The target was a DUF305 domain-containing protein from Hyphomicrobiales.

Target sequence: MKRFTFSLFALGLLVASPALAQDHSGHAAGMAHDKTSAAYMEAMKRMDAAMASAPMSGKPGVDFAEMMIPHHQSAIDMAKAYLESGENDPTITKIARDVVASQEREIAELRDWLKAHGGQ

Starting minibinder sequence: DLAGLLEGVKTPREAMKASRKARKLGENLPITKEEFKKVAEAVKKAAKKLGLVADSMFAYLEKQAKKAGDDEKELRELFEDYLILLNFLASFQ

Computed backbone of the complex, before any changes:
């Protein structure tokens, strides 16, 4: 009898504590946004560093491949960051998965082409 | 004045050039809190003037700047981040 009364009273206090509910909901969402935004920024920084260090040969195909690889890698990194964000919008999820699959394949093709041509 | 390099940019190409130049010149300068604030404001104004939408990324960077306080090593990293973001956004135009 007292245990049942205490359980209802304790449950009512937890439900009536909007600050705790707001903290858990708002804090978790804010941390997820910060982690995703940080990952987007890191992808931009990696692309910037890779493009700054790439030598330009003056050969259009080599220069295209050398520039497109870090650009594709940045798009893949951002797409993966979205997929790990916990937001599950069906449209953006499909786009992000398609970006990863297609651009990983294109990087492999560009690298293979460079081995056959850029080693000179 | 590093912020001055970003004033008057009228095109995405000019924003990319100005951001790269500001980063190069900043390599040899201390990035004090006051210099950082001027550059961060100039970057945000340039992005707005050029119609480059990035409100959530700028809000993220501003939150990181508040956390950095006066830490000049962190402010240098954020100085780079603001300029890299502007260059990235401008490159899609």
């Amino acid at each position: 009898m007292k245990r049942f009364t205490f359980s209802l009273f304790a449950l009512g206090l937890l439900v009536a504590s909007p600050a705790l509910a707001q903290d858990h909901s708002g804090h978790a969402a804010g941390m997820a946004h910060d982690k995703t935004s940080a990952a987007y920024m890191e992808a931009m920084k990696r692309m910037d560093a890779a493009m700054a260090s790439a030598p330009m040969s003056g050969k259009p195909g080599v220069d295209f491949a050398e520039m497109m690889i870090p650009h594709h890698q940045s798009a893949i990194d951002m797409a993966k960051a979205y997929l790990e964000s916990g937001e599950n919008d069906p449209t953006i999820t499909k786009i992000a998965r398609d970006v990863v699959a297609s651009q990983e394949r294109e990087i492999a093709e560009l690298r293979d082409w460079l081995k056959a041509h850029g080693g000179q | 004045d590093l912020a001055g390099l970003l004033e008057g940019v009228k095109t995405p190409r000019e924003a990319m050039k100005a951001s790269r130049k500001a980063r190069k010149l900043g390599e040899n300068l201390p990035i004090t809190k006051e210099e950082f604030k001027k550059v961060a404001e100039a970057v945000k104004k340039a992005a707005k003037k050029l119609g480059l939408v990035a409100d959530s990324m700028f809000a993220y960077l501003e939150k990181q700047a508040k956390k950095a306080g006066d830490d000049e090593k962190e402010l240098r990293e954020l100085f780079e981040d603001y300029l890299i973001l502007l260059n990235f956004l401008a490159s899609f135009q």

The structures here were modelled and nothing was measured, so every effect on binding should be taken as a prediction.

The first variant made the substitution L85→W in helix 5 of the binder, and computed binding went down sharply. The leucine had rested against target M44, whereas with tryptophan the binder could not be placed reliably on the target. The large ring may have lacked room among its neighbours. The starting design remained the incumbent, the best design so far and the basis for the next variant.

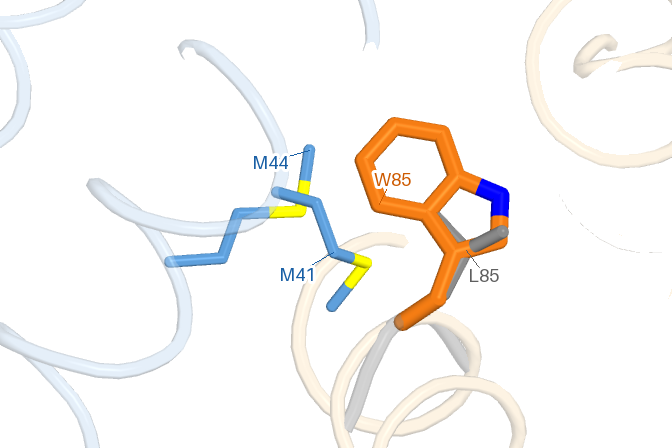
Binder L85→W on the earlier pose near target M41 and M44, with the old side chain gray, the new one orange and target residues blue. In every panel, a dashed line is a polar contact in that particular model; the text follows the consensus of the predictions, so the two can differ.

Next door, I84→L was inferior by the score. The isoleucine had packed against target M41, M44, K45 and D48, and leucine kept all of these except M41. These side chains are the same size and differ in where they branch, so the loss probably came down to shape. Isoleucine stayed.

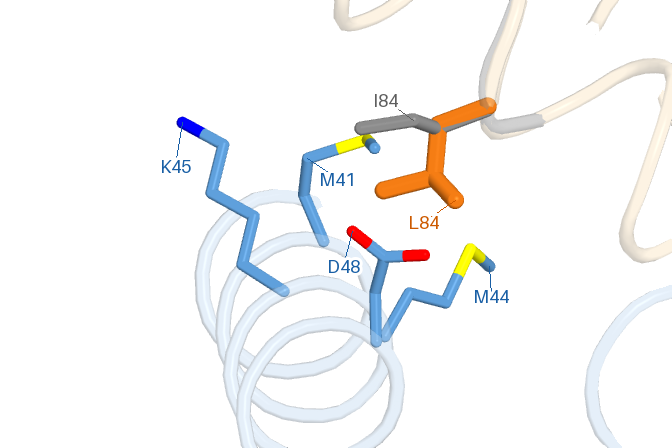
Binder I84→L, with the old binder laid onto the new pose, beside target M41, M44, K45 and D48.

In helix 4 of the binder, M57→V left computed binding about where it had been. Methionine had reached target S37, Y40 and M41, and the shorter valine reached only Y40. Meanwhile, the backbone of binder S56 gained a hydrogen bond to target S37, and binder L61 and L85 settled against target M41. The gains and losses may have cancelled, and the substitution was not kept.

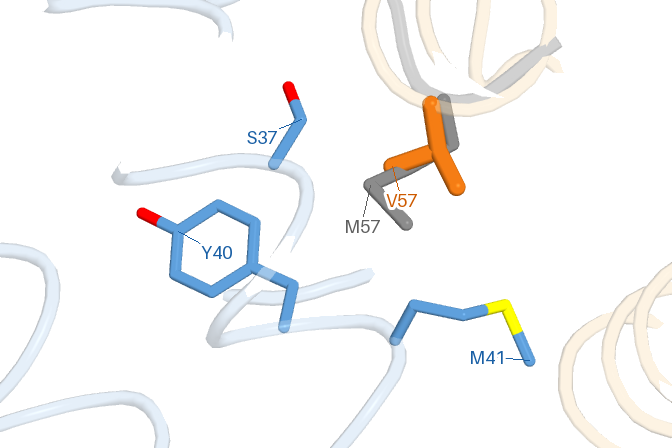
Binder M57→V beside target S37, Y40 and M41.

The neighbouring substitution S56→G was predicted to be tolerated, with no real gain. Serine had made no lasting contact with the target, and glycine only grazed target A19, which suggested that the serine side chain contributed little. The incumbent was unchanged.

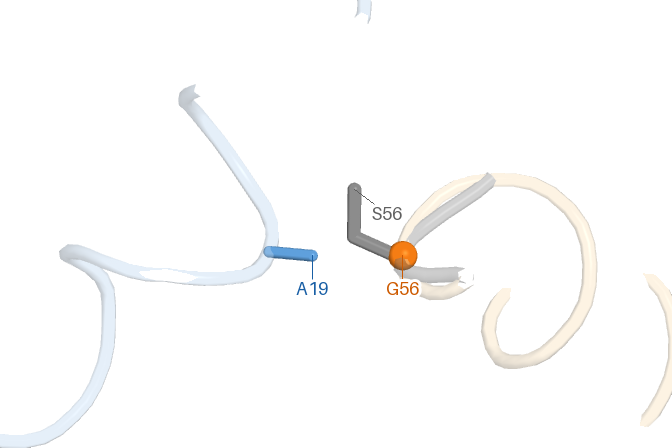
Binder S56→G with target A19.

A variant combining S56→G, L85→W and F88→G was superior by the score. The binder shifted on the target, and where L85 had met only target M44, W85 lay against V15, Y40, M41 and M44. Binder F88 had covered target M44, M47 and M78, while glycine merely brushed M44 and M47. Binder G56 made glancing contact with target P18 and S37. Further along helix 5, S91 gained a hydrogen bond to target H71, and F92 gained packing against target M47.

Why would a tryptophan that had been damaging alone fit here? One plausible reading was that removing the phenylalanine, a helical turn away, let the binder settle with the broad indole ring against a largely hydrophobic surface. F88→G was never tried alone, however, so the credit belonged to the combination. All three substitutions entered the new incumbent.

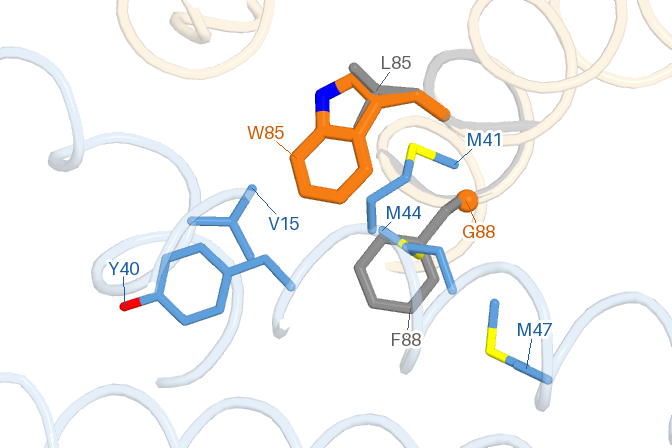
Binder L85→W and F88→G among target V15, Y40, M41, M44 and M47.

With V53→I, Y60→K and W85→F together, computed binding went down steeply. In the incumbent, the loop residue V53 had touched target A16, Y60 had lain along target D34, S37 and A38, and W85 had filled its hydrophobic patch. The variant gave no dependable bound arrangement. Losing the tyrosine ring or shrinking the tryptophan could each have mattered, but the three effects could not be separated, and none of the substitutions was kept.

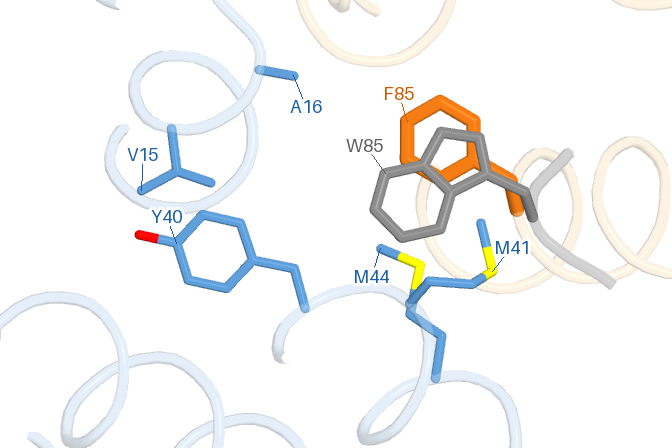
Binder W85→F with target V15, A16, Y40, M41 and M44.

On its own, V53→K was predicted to be damaging. Valine had packed against target A16, but lysine found no steady partner, and binder W85 also lost its contact with target V15. A flexible, charged side chain was probably a poor match for this small nonpolar spot, and the incumbent kept its valine.

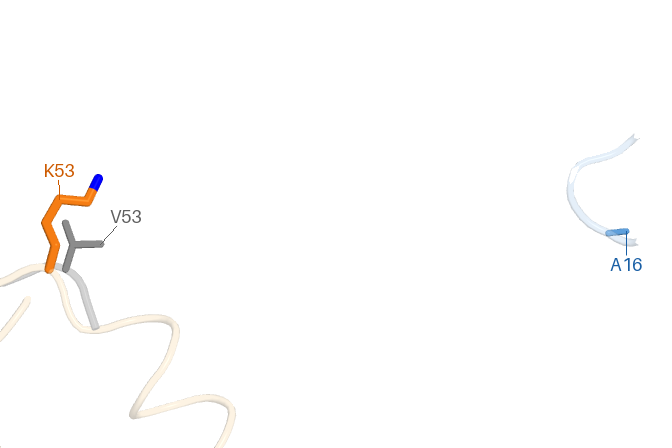
Binder V53→K near target A16.

Back in helix 5, G88→M was far inferior by the score. Glycine had only skimmed target M44 and M47, and with methionine no convincing complex emerged. Although methionine would seem a natural partner for other methionines, the arrangement adopted with W85 apparently left little space for a long side chain here. Glycine was retained.

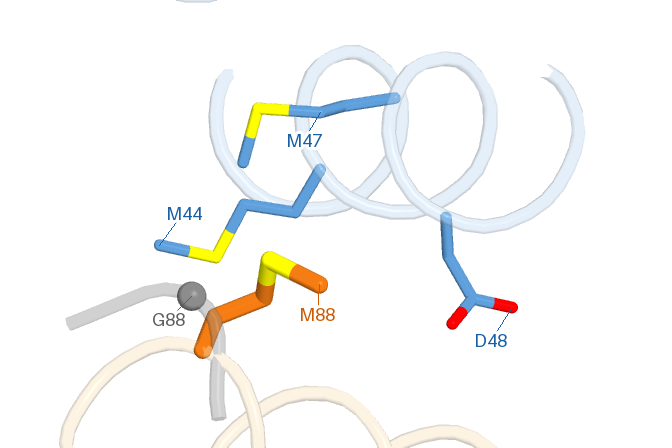
Binder G88→M facing target M44, M47 and D48.

One position along, L89→I made computed binding go up. Leucine had packed against target V15, whereas isoleucine touched V15 and M44 only lightly, so the local contacts did not explain the gain. Binder F92, however, now reached target A75. The altered branching may have let that phenylalanine seat more fully. This variant became the incumbent.

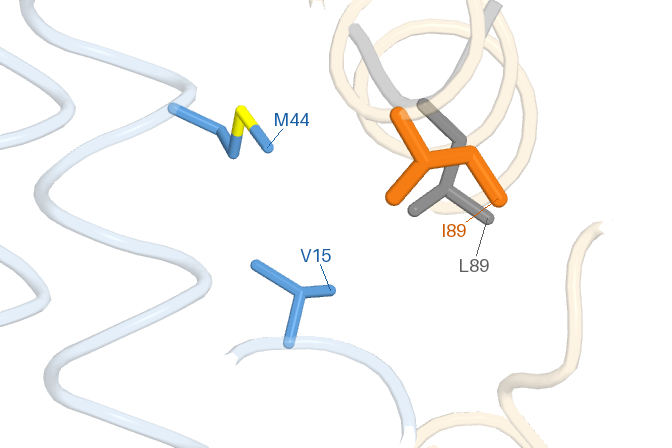
Binder L89→I beside target V15 and M44.

The combination of D81→E, G88→D and F92→L was predicted to be severely damaging. Binder D81 had packed against target M41 and formed a salt bridge with K45, G88 had sat lightly by target M44 and M47, and F92 had nestled among target L11, M44, M47, H71, A75 and M78. The variant had no trustworthy placement and was dropped. A carboxylate beside methionines and the loss of an aromatic ring were both plausible causes, and the longer acid at position 81 could not be excluded.

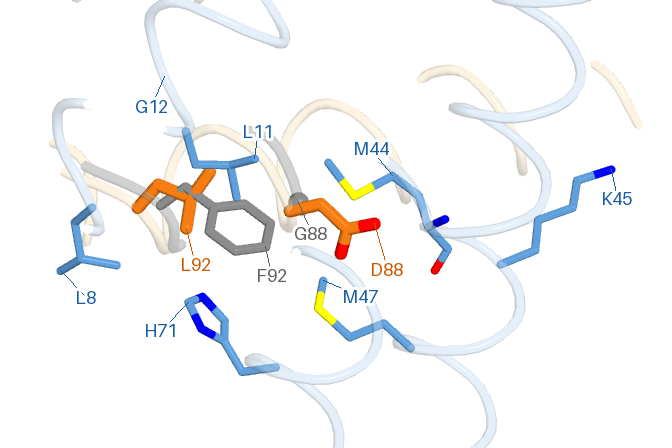
Binder F92→L and G88→D on the earlier pose, with target L8, L11, G12, M44, K45, M47 and H71.

When Y60→K was made alone, computed binding went down a long way. The tyrosine had stretched across target D34, S37 and A38, and with lysine the binder's position became uncertain. One might have expected lysine to pair with the aspartate, but the result suggested that this stretch of small side chains preferred a flat ring lying over it. Tyrosine stayed in place.

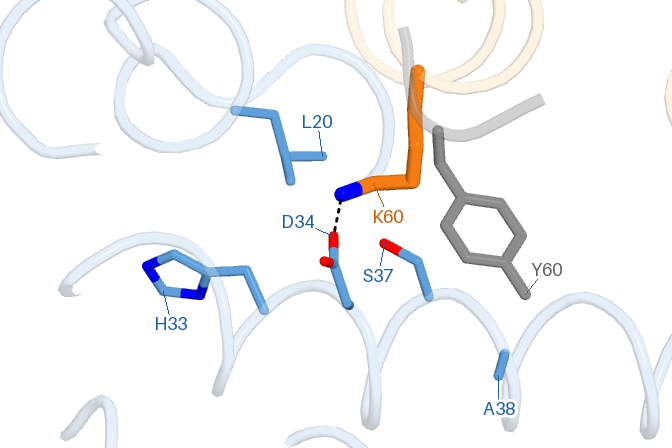
Binder Y60→K with target L20, H33, D34, S37 and A38.

The substitution I89→V came out about level by the score. Isoleucine had lightly touched target V15 and M44, and valine brushed only M44. The binder also moved, and its W85 lost packing against target Y40 and M44. The contacts did not explain why those losses cost so little. The incumbent kept isoleucine.

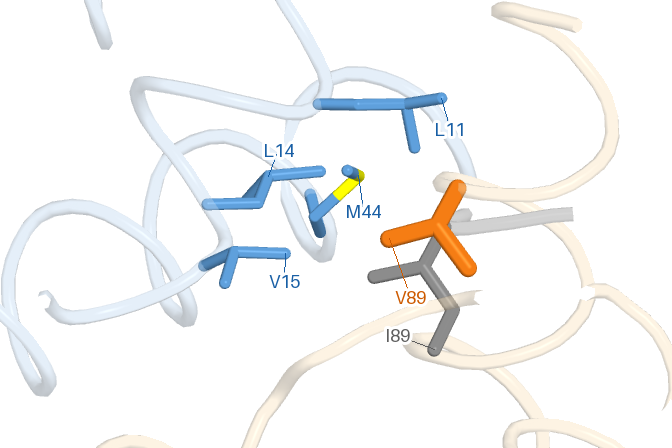
Binder I89→V near target L11, L14, V15 and M44.

Another variant brought together V53→I, Y60→F and G88→A, and it was markedly inferior by the score. Beforehand, binder V53 had just reached target A16, Y60 had covered target D34, S37 and A38, and G88 had grazed target M44 and M47. Afterwards, no reliable interface could be modelled. Each change was chemically modest, adding a carbon or removing a hydroxyl. Crowding at position 88 would have fitted the methionine result, but the tyrosine's hydroxyl or the loop residue might also have mattered. All three were discarded.

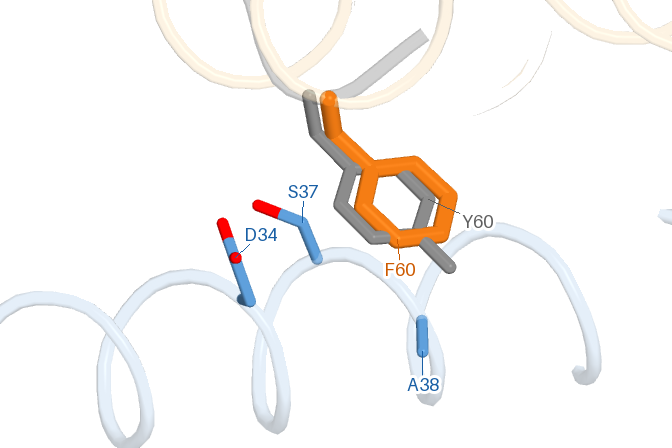
Binder Y60→F beside target D34, S37 and A38.

Making Y60→R, D81→M and W85→R at once was predicted to be highly damaging. These substitutions removed the ring over target D34, S37 and A38, the charge that had paired with target K45, and the indole against target Y40, M41 and M44. The variant had no well-defined bound position. Arginine seemed ill suited to a methionine-rich patch close to a lysine, although no single substitution could be blamed. The incumbent stood.

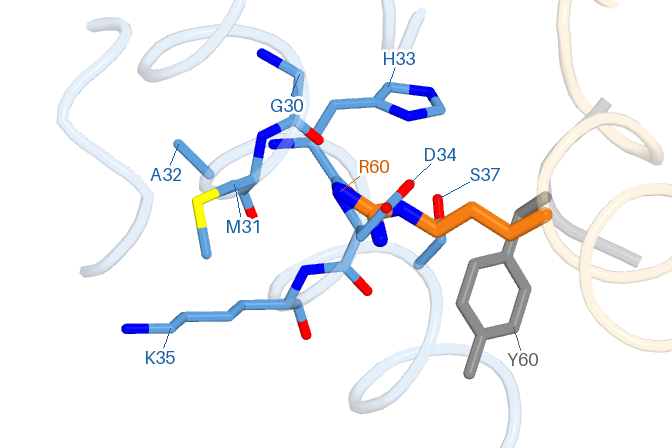
Binder Y60→R on the earlier pose, with target G30, M31, A32, H33, D34, K35 and S37.

Then M57→V was tried on the current incumbent, and computed binding went up. Methionine had contacted target S37, Y40 and M41, and valine held on to S37 and Y40. The backbone of binder G56 gained a hydrogen bond to target S37, binder L61 took up packing against target M41, and binder D81 added packing against target K45. Binder Y60 gave up its contact with target D34.

The shorter side chain may have let helix 4 sit closer. Yet similar contacts had appeared when this substitution made no difference in the starting design, so its value seemed to depend on the changes adopted since. Valine was carried forward into a new incumbent.

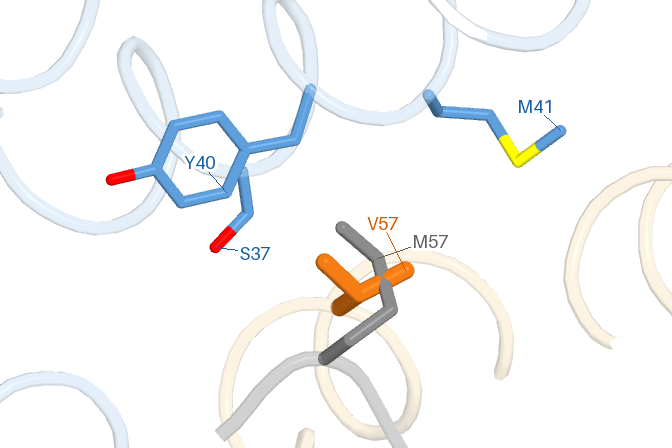
Binder M57→V with target S37, Y40 and M41.

By itself, F92→L was far inferior by the score. Phenylalanine had engaged target L11, M44, M47, H71, A75 and M78, while leucine scarcely reached M44 and H71. The backbone hydrogen bond between binder S91 and target H71 disappeared as well. Being hydrophobic was apparently not enough here, and the pocket seemed to need the size and flat face of the ring. Phenylalanine was kept.

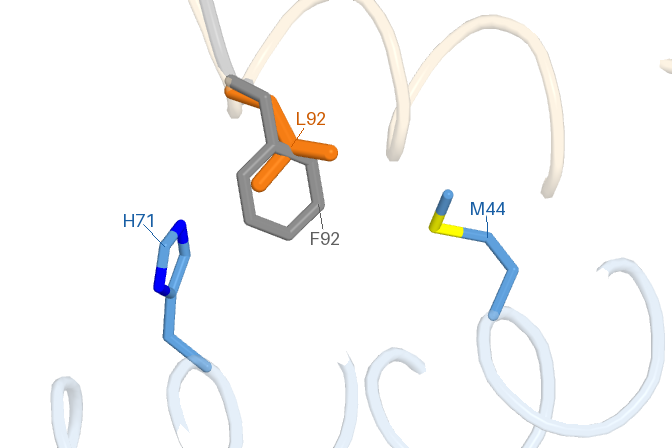
Binder F92→L beside target M44 and H71.

In the binder's loop, V53→W was predicted to be tolerated but offered no advantage. Valine had by now come to rest against target A21, and tryptophan made no persistent contact. That suggested the loop contact was dispensable in this design, and that the earlier cost of lysine had reflected its charge or the different background. The incumbent did not change.

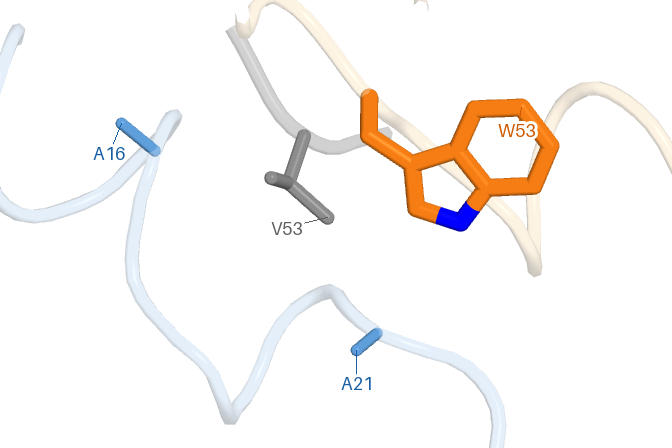
Binder V53→W near target A16 and A21.

With V57→S, W85→I and F92→Q, computed binding went down heavily. Binder V57 had packed against target S37 and Y40, W85 against target Y40, M41 and M44, and F92 in the pocket around target M47 and M78. No credible complex was obtained for the variant. Losing so much nonpolar surface was the likely cause, though the share of each substitution was unknown, and none was adopted.

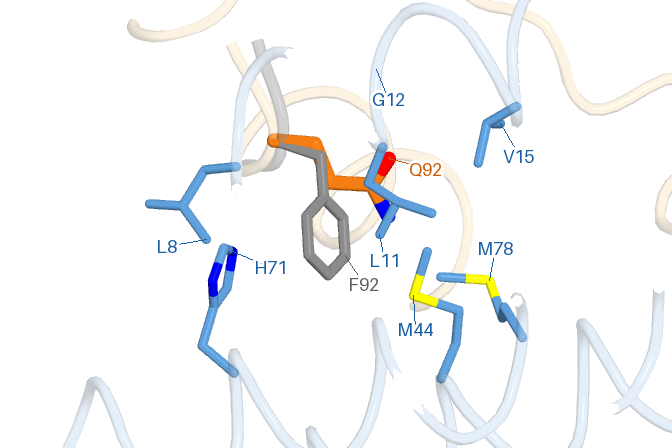
Binder F92→Q on the earlier pose, among target L8, L11, G12, V15, M44, H71 and M78.

The best design overall therefore carried S56→G, M57→V, L85→W, F88→G and L89→I. It was far superior to the starting design by the score, and its interface was predicted with confidence.

Final sequence: DLAGLLEGVKTPREAMKASRKARKLGENLPITKEEFKKVAEAVKKAAKKLGLVADGVFAYLEKQAKKAGDDEKELRELFEDYLIWLNGIASFQ

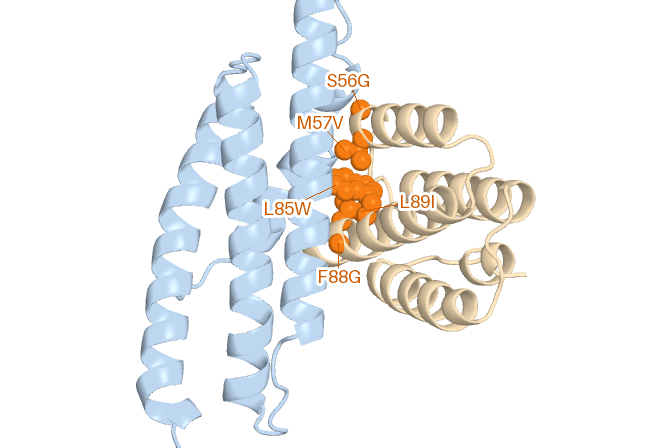
The whole final complex, with the target pale blue, the binder pale orange and the side chains that differ from the start as orange spheres.

So what did this target want from a binder? The predictions favored well-fitted hydrophobic side chains from helix 5 against the target's methionines, M41, M44, M47 and M78. That meant phenylalanine at binder position 92, isoleucine at 84, and tryptophan at 85 accompanied by glycine at 88, with a β-branched isoleucine or valine at 89. On helix 4 they favored tyrosine at 60, over target S37 and A38, and, once the other changes were present, a compact valine at 57 against target Y40. Around this core, the model placed salt bridges from binder R23, K63 and D81 to target D48, D34 and K45 respectively, and hydrogen bonds from binder S91 to target H71, although none of these binder residues was changed alone.

The predictions argued against lysine at binder positions 53 or 60, leucine at 84 or 92, and a bulky residue at 88 alongside W85. Above all, they favored choosing neighbouring side chains together, since a substitution that was damaging or neutral in one setting could belong to a superior design in another.